User: The target is serine acetyltransferase from Pseudomonadota: MLQWYWLLYRFVETVTGISLPKAAAIGAGLRIWHFGGIFIHPAVVMGRNCTLRQGVTLGDKGDGGAAPVVGDNVDFGSCAHVIGPVHIGSNVKVGALTIVLSNVPEGASVVGNPGRVVRQSPVH

The starting minibinder is: EDEYQIRINKEPGKIVAEVYEEDGEPIAFEFDDDEEDDEELIKKILDFMKKVLKSNYSPQKKRYAFNAALLVFQLAQ

In silico complex, binder last:
Amino acid sequence: MLQWYWLLYRFVETVTGISLPKAAAIGAGLRIWHFGGIFIHPAVVMGRNCTLRQGVTLGDKGDGGAAPVVGDNVDFGSCAHVIGPVHIGSNVKVGALTIVLSNVPEGASVVGNPGRVVRQSPVH
Amino acid sequence: EDEYQIRINKEPGKIVAEVYEEDGEPIAFEFDDDEEDDEELIKKILDFMKKVLKSNYSPQKKRYAFNAALLVFQLAQ
């Protein structure tokens, strides 16, 4: 029985291209545009109304450290990566192919490898 | 080449996935963990997929509908 759960989970992961474990704390309104290459670490905390696209990874550094903590209304561009114990504020836009290794303040746009804040837009 | 989005609402004991398109009605699939077990979920997914296959949905909309149901299964485990 436990083996069948794990096999079915991996089957779904393969078919959809998404690893979205039950343990991850995800708020209401999660939006997913495309499939393939989406990996969410089970320790991730994510607020409401976030958007994921193909290739997005929210993971740890592989050293047993904490996973990312993400606020509300964060928009991840395709293939964006957030690695390690990083806090991403609400209303952030993460550019496509961006590697976020440091905290990102609320309302910012972050791009590049390593990610750098390039704009901090007001709410209105 | 229609644009579709999956929207997921995960609450204690309930998971809802929708295939959303801007100019149409969303397709919804939900699972109530408090009232349904895994066998019922699997049957519900299979029945939903049969219904989708018999529909007039585009191939891409059908794919999104299948993935929505599979994601609910993944999140329920």
């Amino acid at each position: 029985m436990l083996q069948w759960y794990w096999l079915l989970y991996r089957f779904v992961e393969t078919v959809t291209g998404i690893s979205l474990p039950k343990a991850a704390a995800i708020g209401a309104g999660l939006r997913i545009w495309h499939f393939g290459g989406i990996f969410i670490h089970p320790a991730v905390v994510m607020g409401r109304n976030c958007t994921l696209r193909q290739g997005v990874t929210l993971g740890d550094k592989g050293d047993g450290g904490a996973a990312p903590v993400v606020g509300d209304n964060v928009d991840f561009g395709s293939c964006a990566h957030v690695i390690g114990p990083v806090h991403i504020g609400s209303n952030v836009k993460v550019g496509a192919l961006t590697i976020v290794l440091s905290n990102v303040p609320e309302g910012a746009s972050v791009v590049g490898n390593p990610g750098r804040v390039v704009r901090q837009s007001p709410v209105h | 080449e229609d644009e579709y989005q999956i929207r997921i609402n995960k609450e204690p004991g309930k998971i809802v996935a929708e295939v959303y398109e801007e100019d149409g009605e969303p397709i919804a699939f939900e699972f109530d963990d408090d009232e349904e077990d895994d066998e019922e979920l699997i049957k519900k997914i299979l029945d939903f997929m049969k219904k989708v296959l018999k529909s007039n949905y585009s191939p891409q909309k059908k794919r999104y509908a299948f993935n929505a149901a599979l994601l609910v299964f993944q999140l329920a485990q």

Where does it sit?

Expert: Its first strand pairs with the target strand spanning G29 to I32. Its second helix lies against the target's helical V12 and T16 and loop residues I18, L20 and F35. All structures and binding effects here are computed, not measured.

User: Is N9->Y + N67->I worth making?

Expert: Probably not; binding is predicted to fall. Binder N9 hydrogen-bonds to the backbone of target G29, and binder N67 rests against target T16 and F35. The variant cannot be placed reliably, so its contacts offer no explanation.

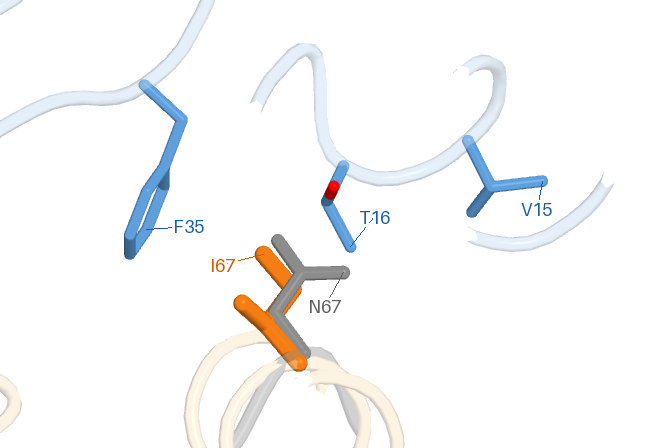
N67->I, with the old side chain gray, the new one orange, and target V15, T16 and F35 blue. Each close-up shows one of several predicted models, with close polar atoms joined by dashes; the text goes by what most predictions agree on, which may be fewer bonds.

User: Does R7->D + I8->W improve affinity?

Expert: No, predicted affinity drops sharply. Binder R7 originally touches target R31, while binder I8 pairs with the backbone of target G29 and L30. Tryptophan may be too bulky for this strand pairing, though there is no dependable pose to check.

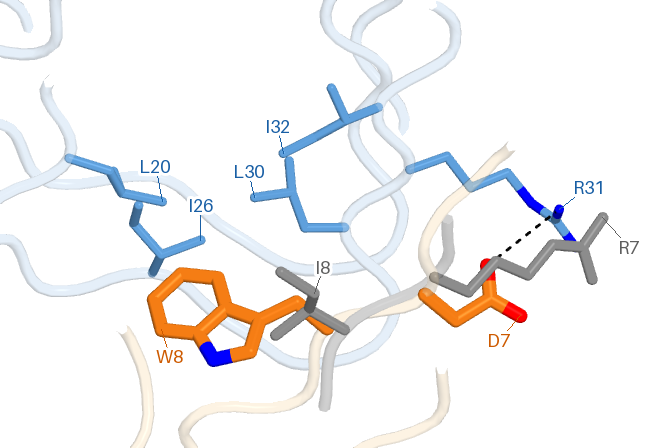
R7->D + I8->W near target L20, L30, R31 and I32.

User: Statement: R7->N + I8->W would impair recognition. True?

Expert: True, recognition is predicted to suffer, though less than with aspartate at 7. The placement is again uncertain. The shared tryptophan is the natural suspect, but neither variant isolates it.

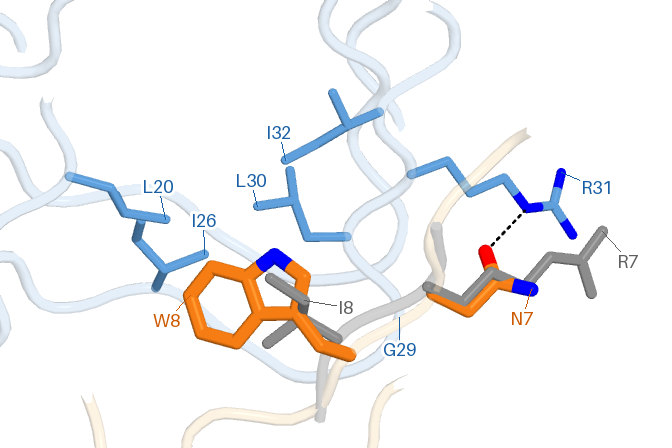
R7->N + I8->W near target G29, L30, R31 and I32.

User: Describe the binding consequence of Q5->Y.

Expert: Improvement, as predicted by the model. Like the glutamine, binder Y5 lies against target R31 and W33, and its ring probably offers both a broader surface. Binder R7 also gains contact with target G29, while binder K10 loses its hydrogen bond to target A24. This variant becomes the current lead.

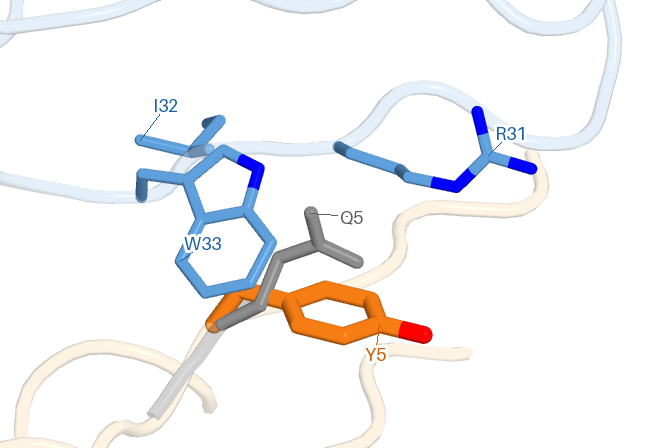
Q5->Y beside target R31, I32 and W33.

User: Is L70->F + Q74->Y a favourable change?

Expert: No, it is predicted to be unfavourable. Binder F70 adds target F11 and V15 to the leucine's contacts. However, binder Q74 hydrogen-bonds to the backbone of target I18 and L20, and tyrosine keeps only the L20 bond. Extra packing may not repay that loss.

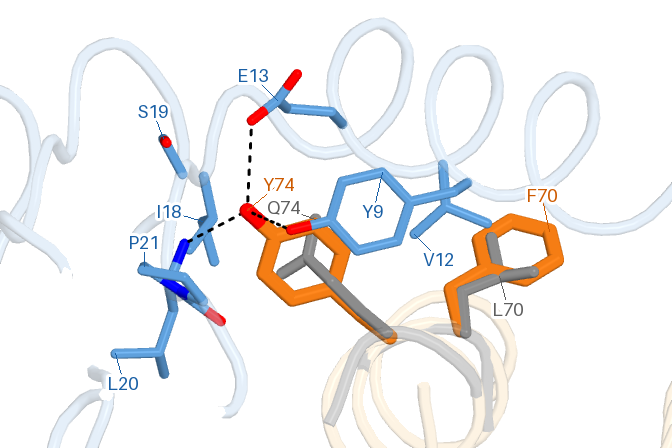
L70->F + Q74->Y with target Y9, V12, I18 and L20.

User: I'm thinking about E25->V + L46->F. Worth it?

Expert: Not for binding; no real change is expected. Neither binder position, in a loop and the first helix respectively, holds a lasting contact with the target before or after. The current lead still carries only Q5->Y.

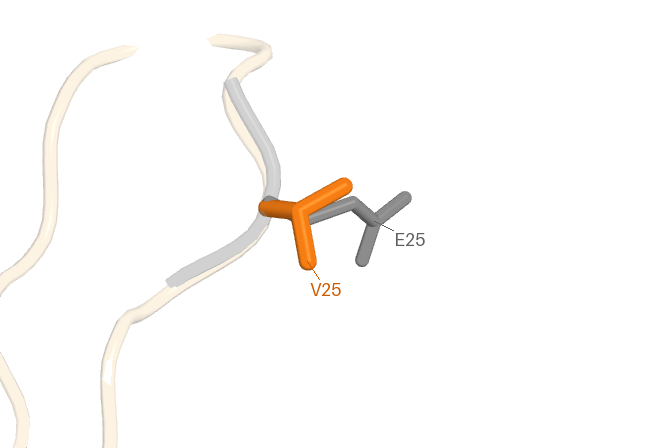
E25->V, with no target residue near enough to draw.

User: Does N9->Y + Q74->Y raise affinity?

Expert: No, modelled affinity drops. Binder position 9 still touches target G29 but gives up its hydrogen bond there. Binder Y74 gains a bond to target E13 while again losing the one to target I18. Binder R7 also comes close to the like-charged target R31. Any of these could contribute.

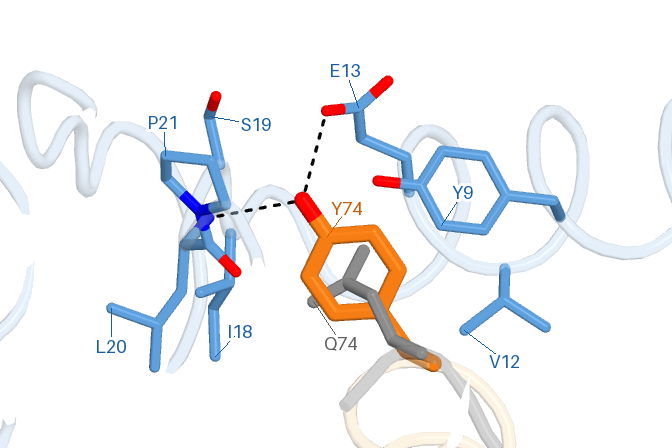
Q74->Y among target Y9, E13, I18 and L20.

User: Y5->F + Q77->N would impair recognition. True?

Expert: Not true; predicted recognition stays about level. Binder F5 keeps the contacts with target R31 and W33, suggesting that the ring matters more than the hydroxyl. At the binder's end, the shorter N77 only grazes target Y9, which Q77 lay against. Neither mutation is kept.

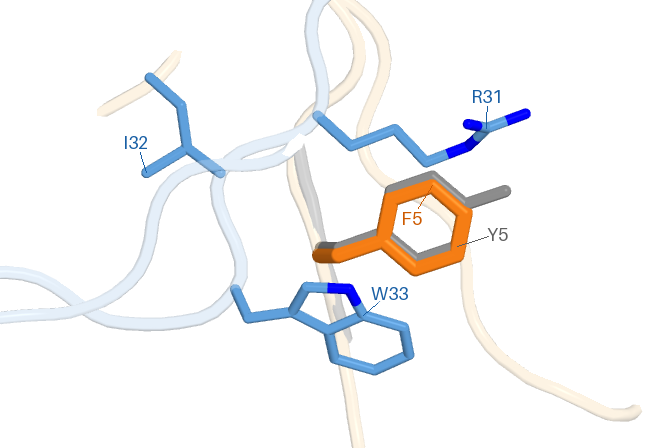
Y5->F beside target R31, I32 and W33.

User: What does R7->E + E11->D do to binding?

Expert: Improvement is the prediction. Binder E7 keeps its contact with target G29 and forms a salt bridge with target R31, replacing a like charge with an opposite one. Binder position 11 has no stable contact either way, so the bridge is the likelier cause, though it is not tested alone. Both mutations join the current lead.

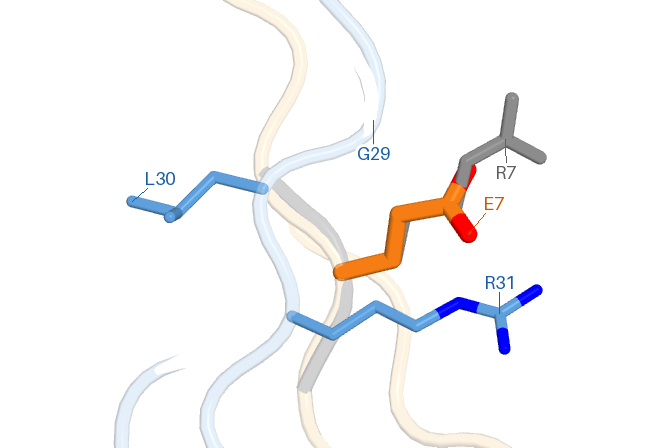
R7->E beside target G29, L30 and R31.

User: Is L75->V favourable for binding?

Expert: No, the computed effect is unfavourable. Both side chains reach target L20 from the binder's second helix, so the contacts alone don't explain it. The shorter valine may cover that leucine less well, and it is generally less comfortable in a helix.

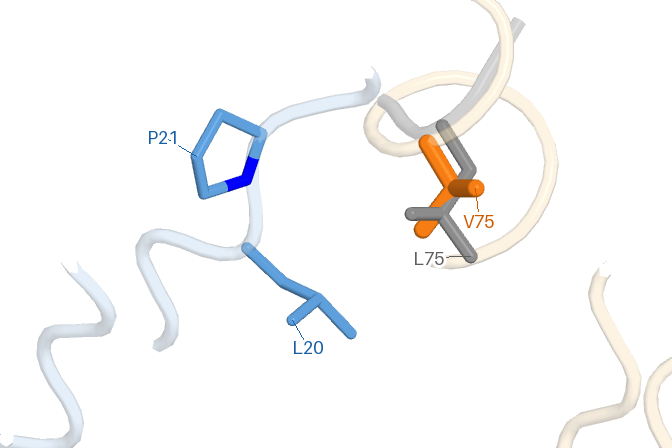
L75->V next to target L20 and P21.

User: Would Q74->W be worth it?

Expert: Probably not; a large fall in binding is predicted. Tryptophan touches more of the target, adding V12, S19 and P21, but forfeits the glutamine's hydrogen bonds to the backbone of target I18 and L20. Together with the tyrosine variants, this suggests the loop needs a polar partner more than added bulk.

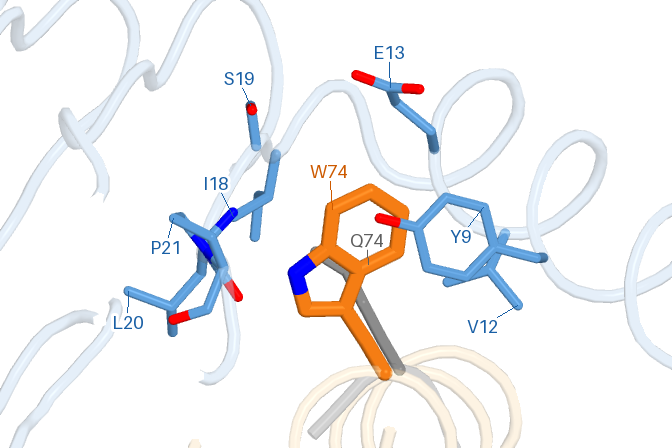
Q74->W among target Y9, V12, I18, S19, L20 and P21.

User: Does E39->W + Y64->F improve affinity?

Expert: No, affinity is expected to drop. Binder position 39 makes no persistent target contact in either form. Binder F64 still rests on target F35, but without the hydroxyl it loses the hydrogen bonds to target H34 and the W33 backbone, which plausibly explains the decline.

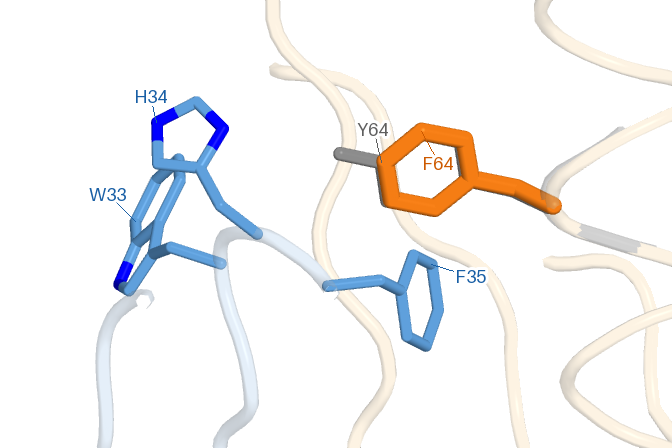
Y64->F beside target W33, H34 and F35.

User: Statement: K10->I + E39->R would impair recognition. True?

Expert: True, according to the prediction. Binder K10 hydrogen-bonds to the backbone of target K22, whereas isoleucine has no side-chain donor and finds no regular partner. Binder position 39 again stays out of the interface, so losing the lysine seems the likelier cause.

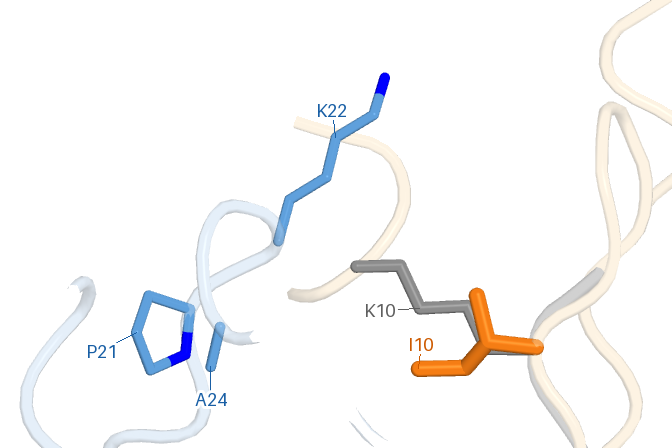
K10->I near target P21, K22 and A24.

User: Sum up the binding consequence of I6->V + L70->V.

Expert: A steep predicted decline. Both valines keep the old partners: target I32 and F35 for binder position 6, and target V12 and T16 for position 70. Elsewhere, hydrogen bonds vanish between binder I8 and target G29 and between binder Q74 and target L20. The smaller side chains may let the binder shift, at a cost that a new salt bridge from binder D33 to target K22 does not offset.

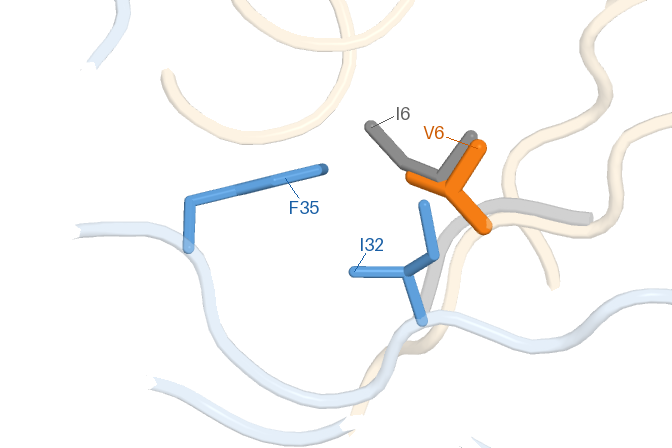
I6->V beside target I32 and F35.

User: Is D38->Q + N67->V a favourable change?

Expert: Yes, it is predicted to be strongly favourable. Binder Q38 still meets target Y5, and binder V67 still meets target T16 and F35. Binder I8 regains its packing against target L30, while binder I6 leaves target F35. Valine may suit its largely nonpolar surroundings better than asparagine, but the two mutations cannot be separated. Both enter the current lead.

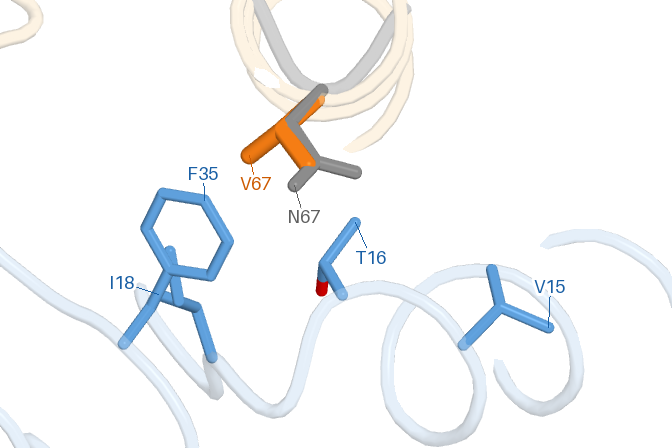
N67->V among target V15, T16, I18 and F35.

User: What about V67->T + L70->Y? Worth it?

Expert: Probably not; binding is predicted to weaken greatly. Both positions retain their target partners, though binder F73 loses touch with target V12. Each mutation brings a hydroxyl to a mostly hydrophobic patch, where burying it without a hydrogen-bond partner could be costly.

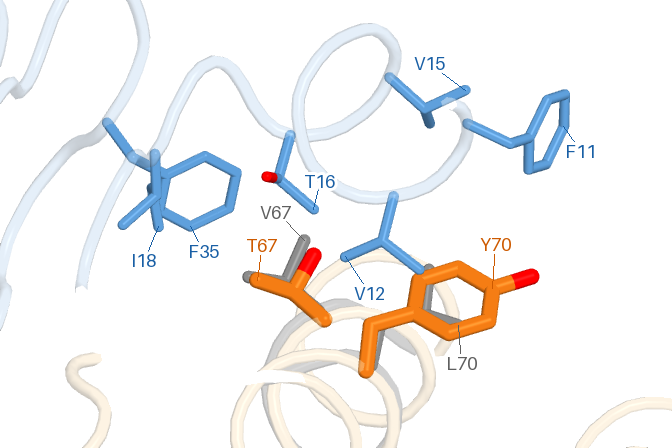
V67->T + L70->Y with target F11, V12, T16 and F35.

User: Does Y4->F + I8->T increase affinity?

Expert: No, computed affinity drops a long way. Binder position 4 only brushes target W33 with either ring. Binder T8 preserves the backbone pairing but loses the packing against target L30, and neighbouring binder N9 loses its bond to target G29. That points to the need for a hydrophobic side chain at 8.

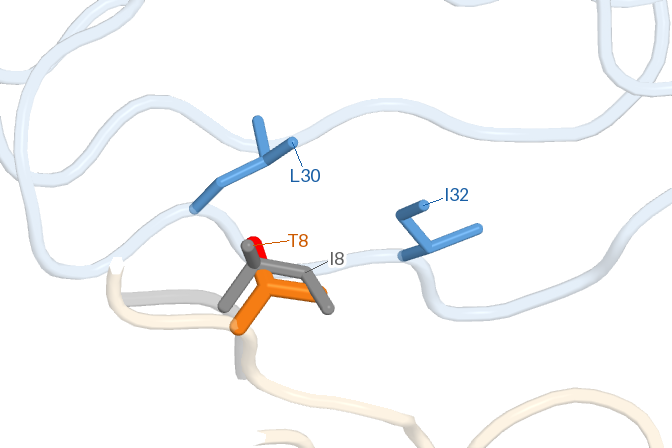
I8->T beside target L30 and I32.

User: I6->H would impair recognition. True?

Expert: True, and the predicted damage is large. Histidine keeps the backbone pairing with target I32 and even adds contact with target F35. However, binder E7 loses its salt bridge to target R31, and binder Q74 no longer packs against target L20. The polar ring may fit poorly and unsettle the interface around it.

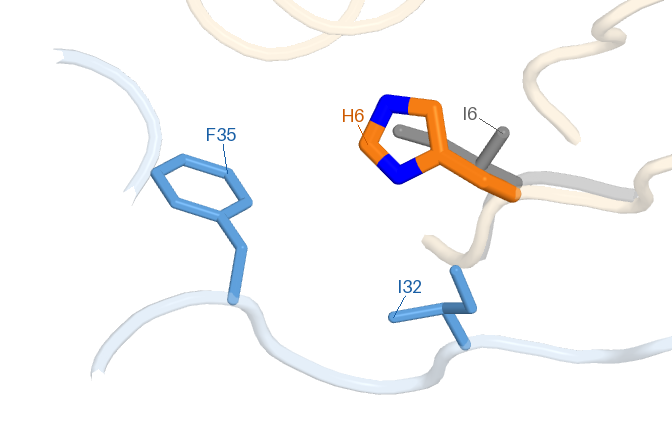
I6->H beside target I32 and F35.

User: Which design comes out best overall?

Expert: The one carrying Q5->Y + R7->E + E11->D + D38->Q + N67->V. It is predicted to bind far better than the start, with a confidently modelled interface. Its sequence is: EDEYYIEINKDPGKIVAEVYEEDGEPIAFEFDDDEEDQEELIKKILDFMKKVLKSNYSPQKKRYAFVAALLVFQLAQ

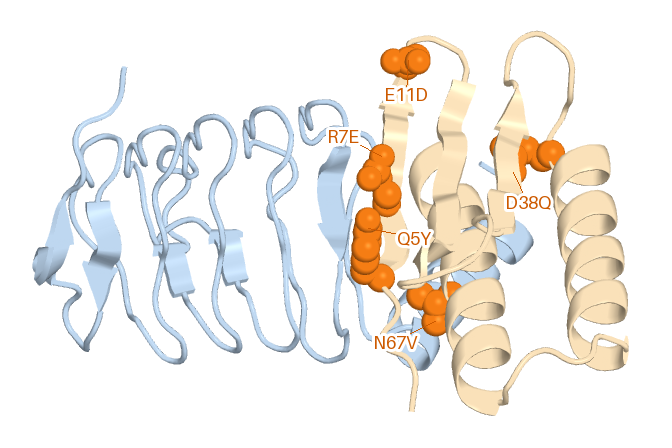
The final complex, with the target pale blue, the binder pale orange and the side chains that differ from the start as orange spheres.

User: What does this target want from a binder?

Expert: The predictions favour a strand paired with target G29 to I32. On that binder strand they favour an aromatic ring at 5 against target R31 and W33, glutamate at 7 opposite R31, and isoleucines at 6 and 8. Binder N9 and K10 add hydrogen bonds to the target backbone.

On the binder's second helix, they favour aliphatic V67, L70 and L75 over target V12, T16, L20 and F35. Beside that packing, binder Y64 hydrogen-bonds to target W33 and H34, and binder Q74 to the backbone of target I18 and L20.

They argue most directly against histidine at binder position 6, a large aromatic at 74 and valine at 75. Less certainly, because those mutations come in pairs, they discourage bulky or polar residues at 8, resizing L70, adding a hydroxyl at 67, and giving up the hydrogen bonds at 9, 10 or 64.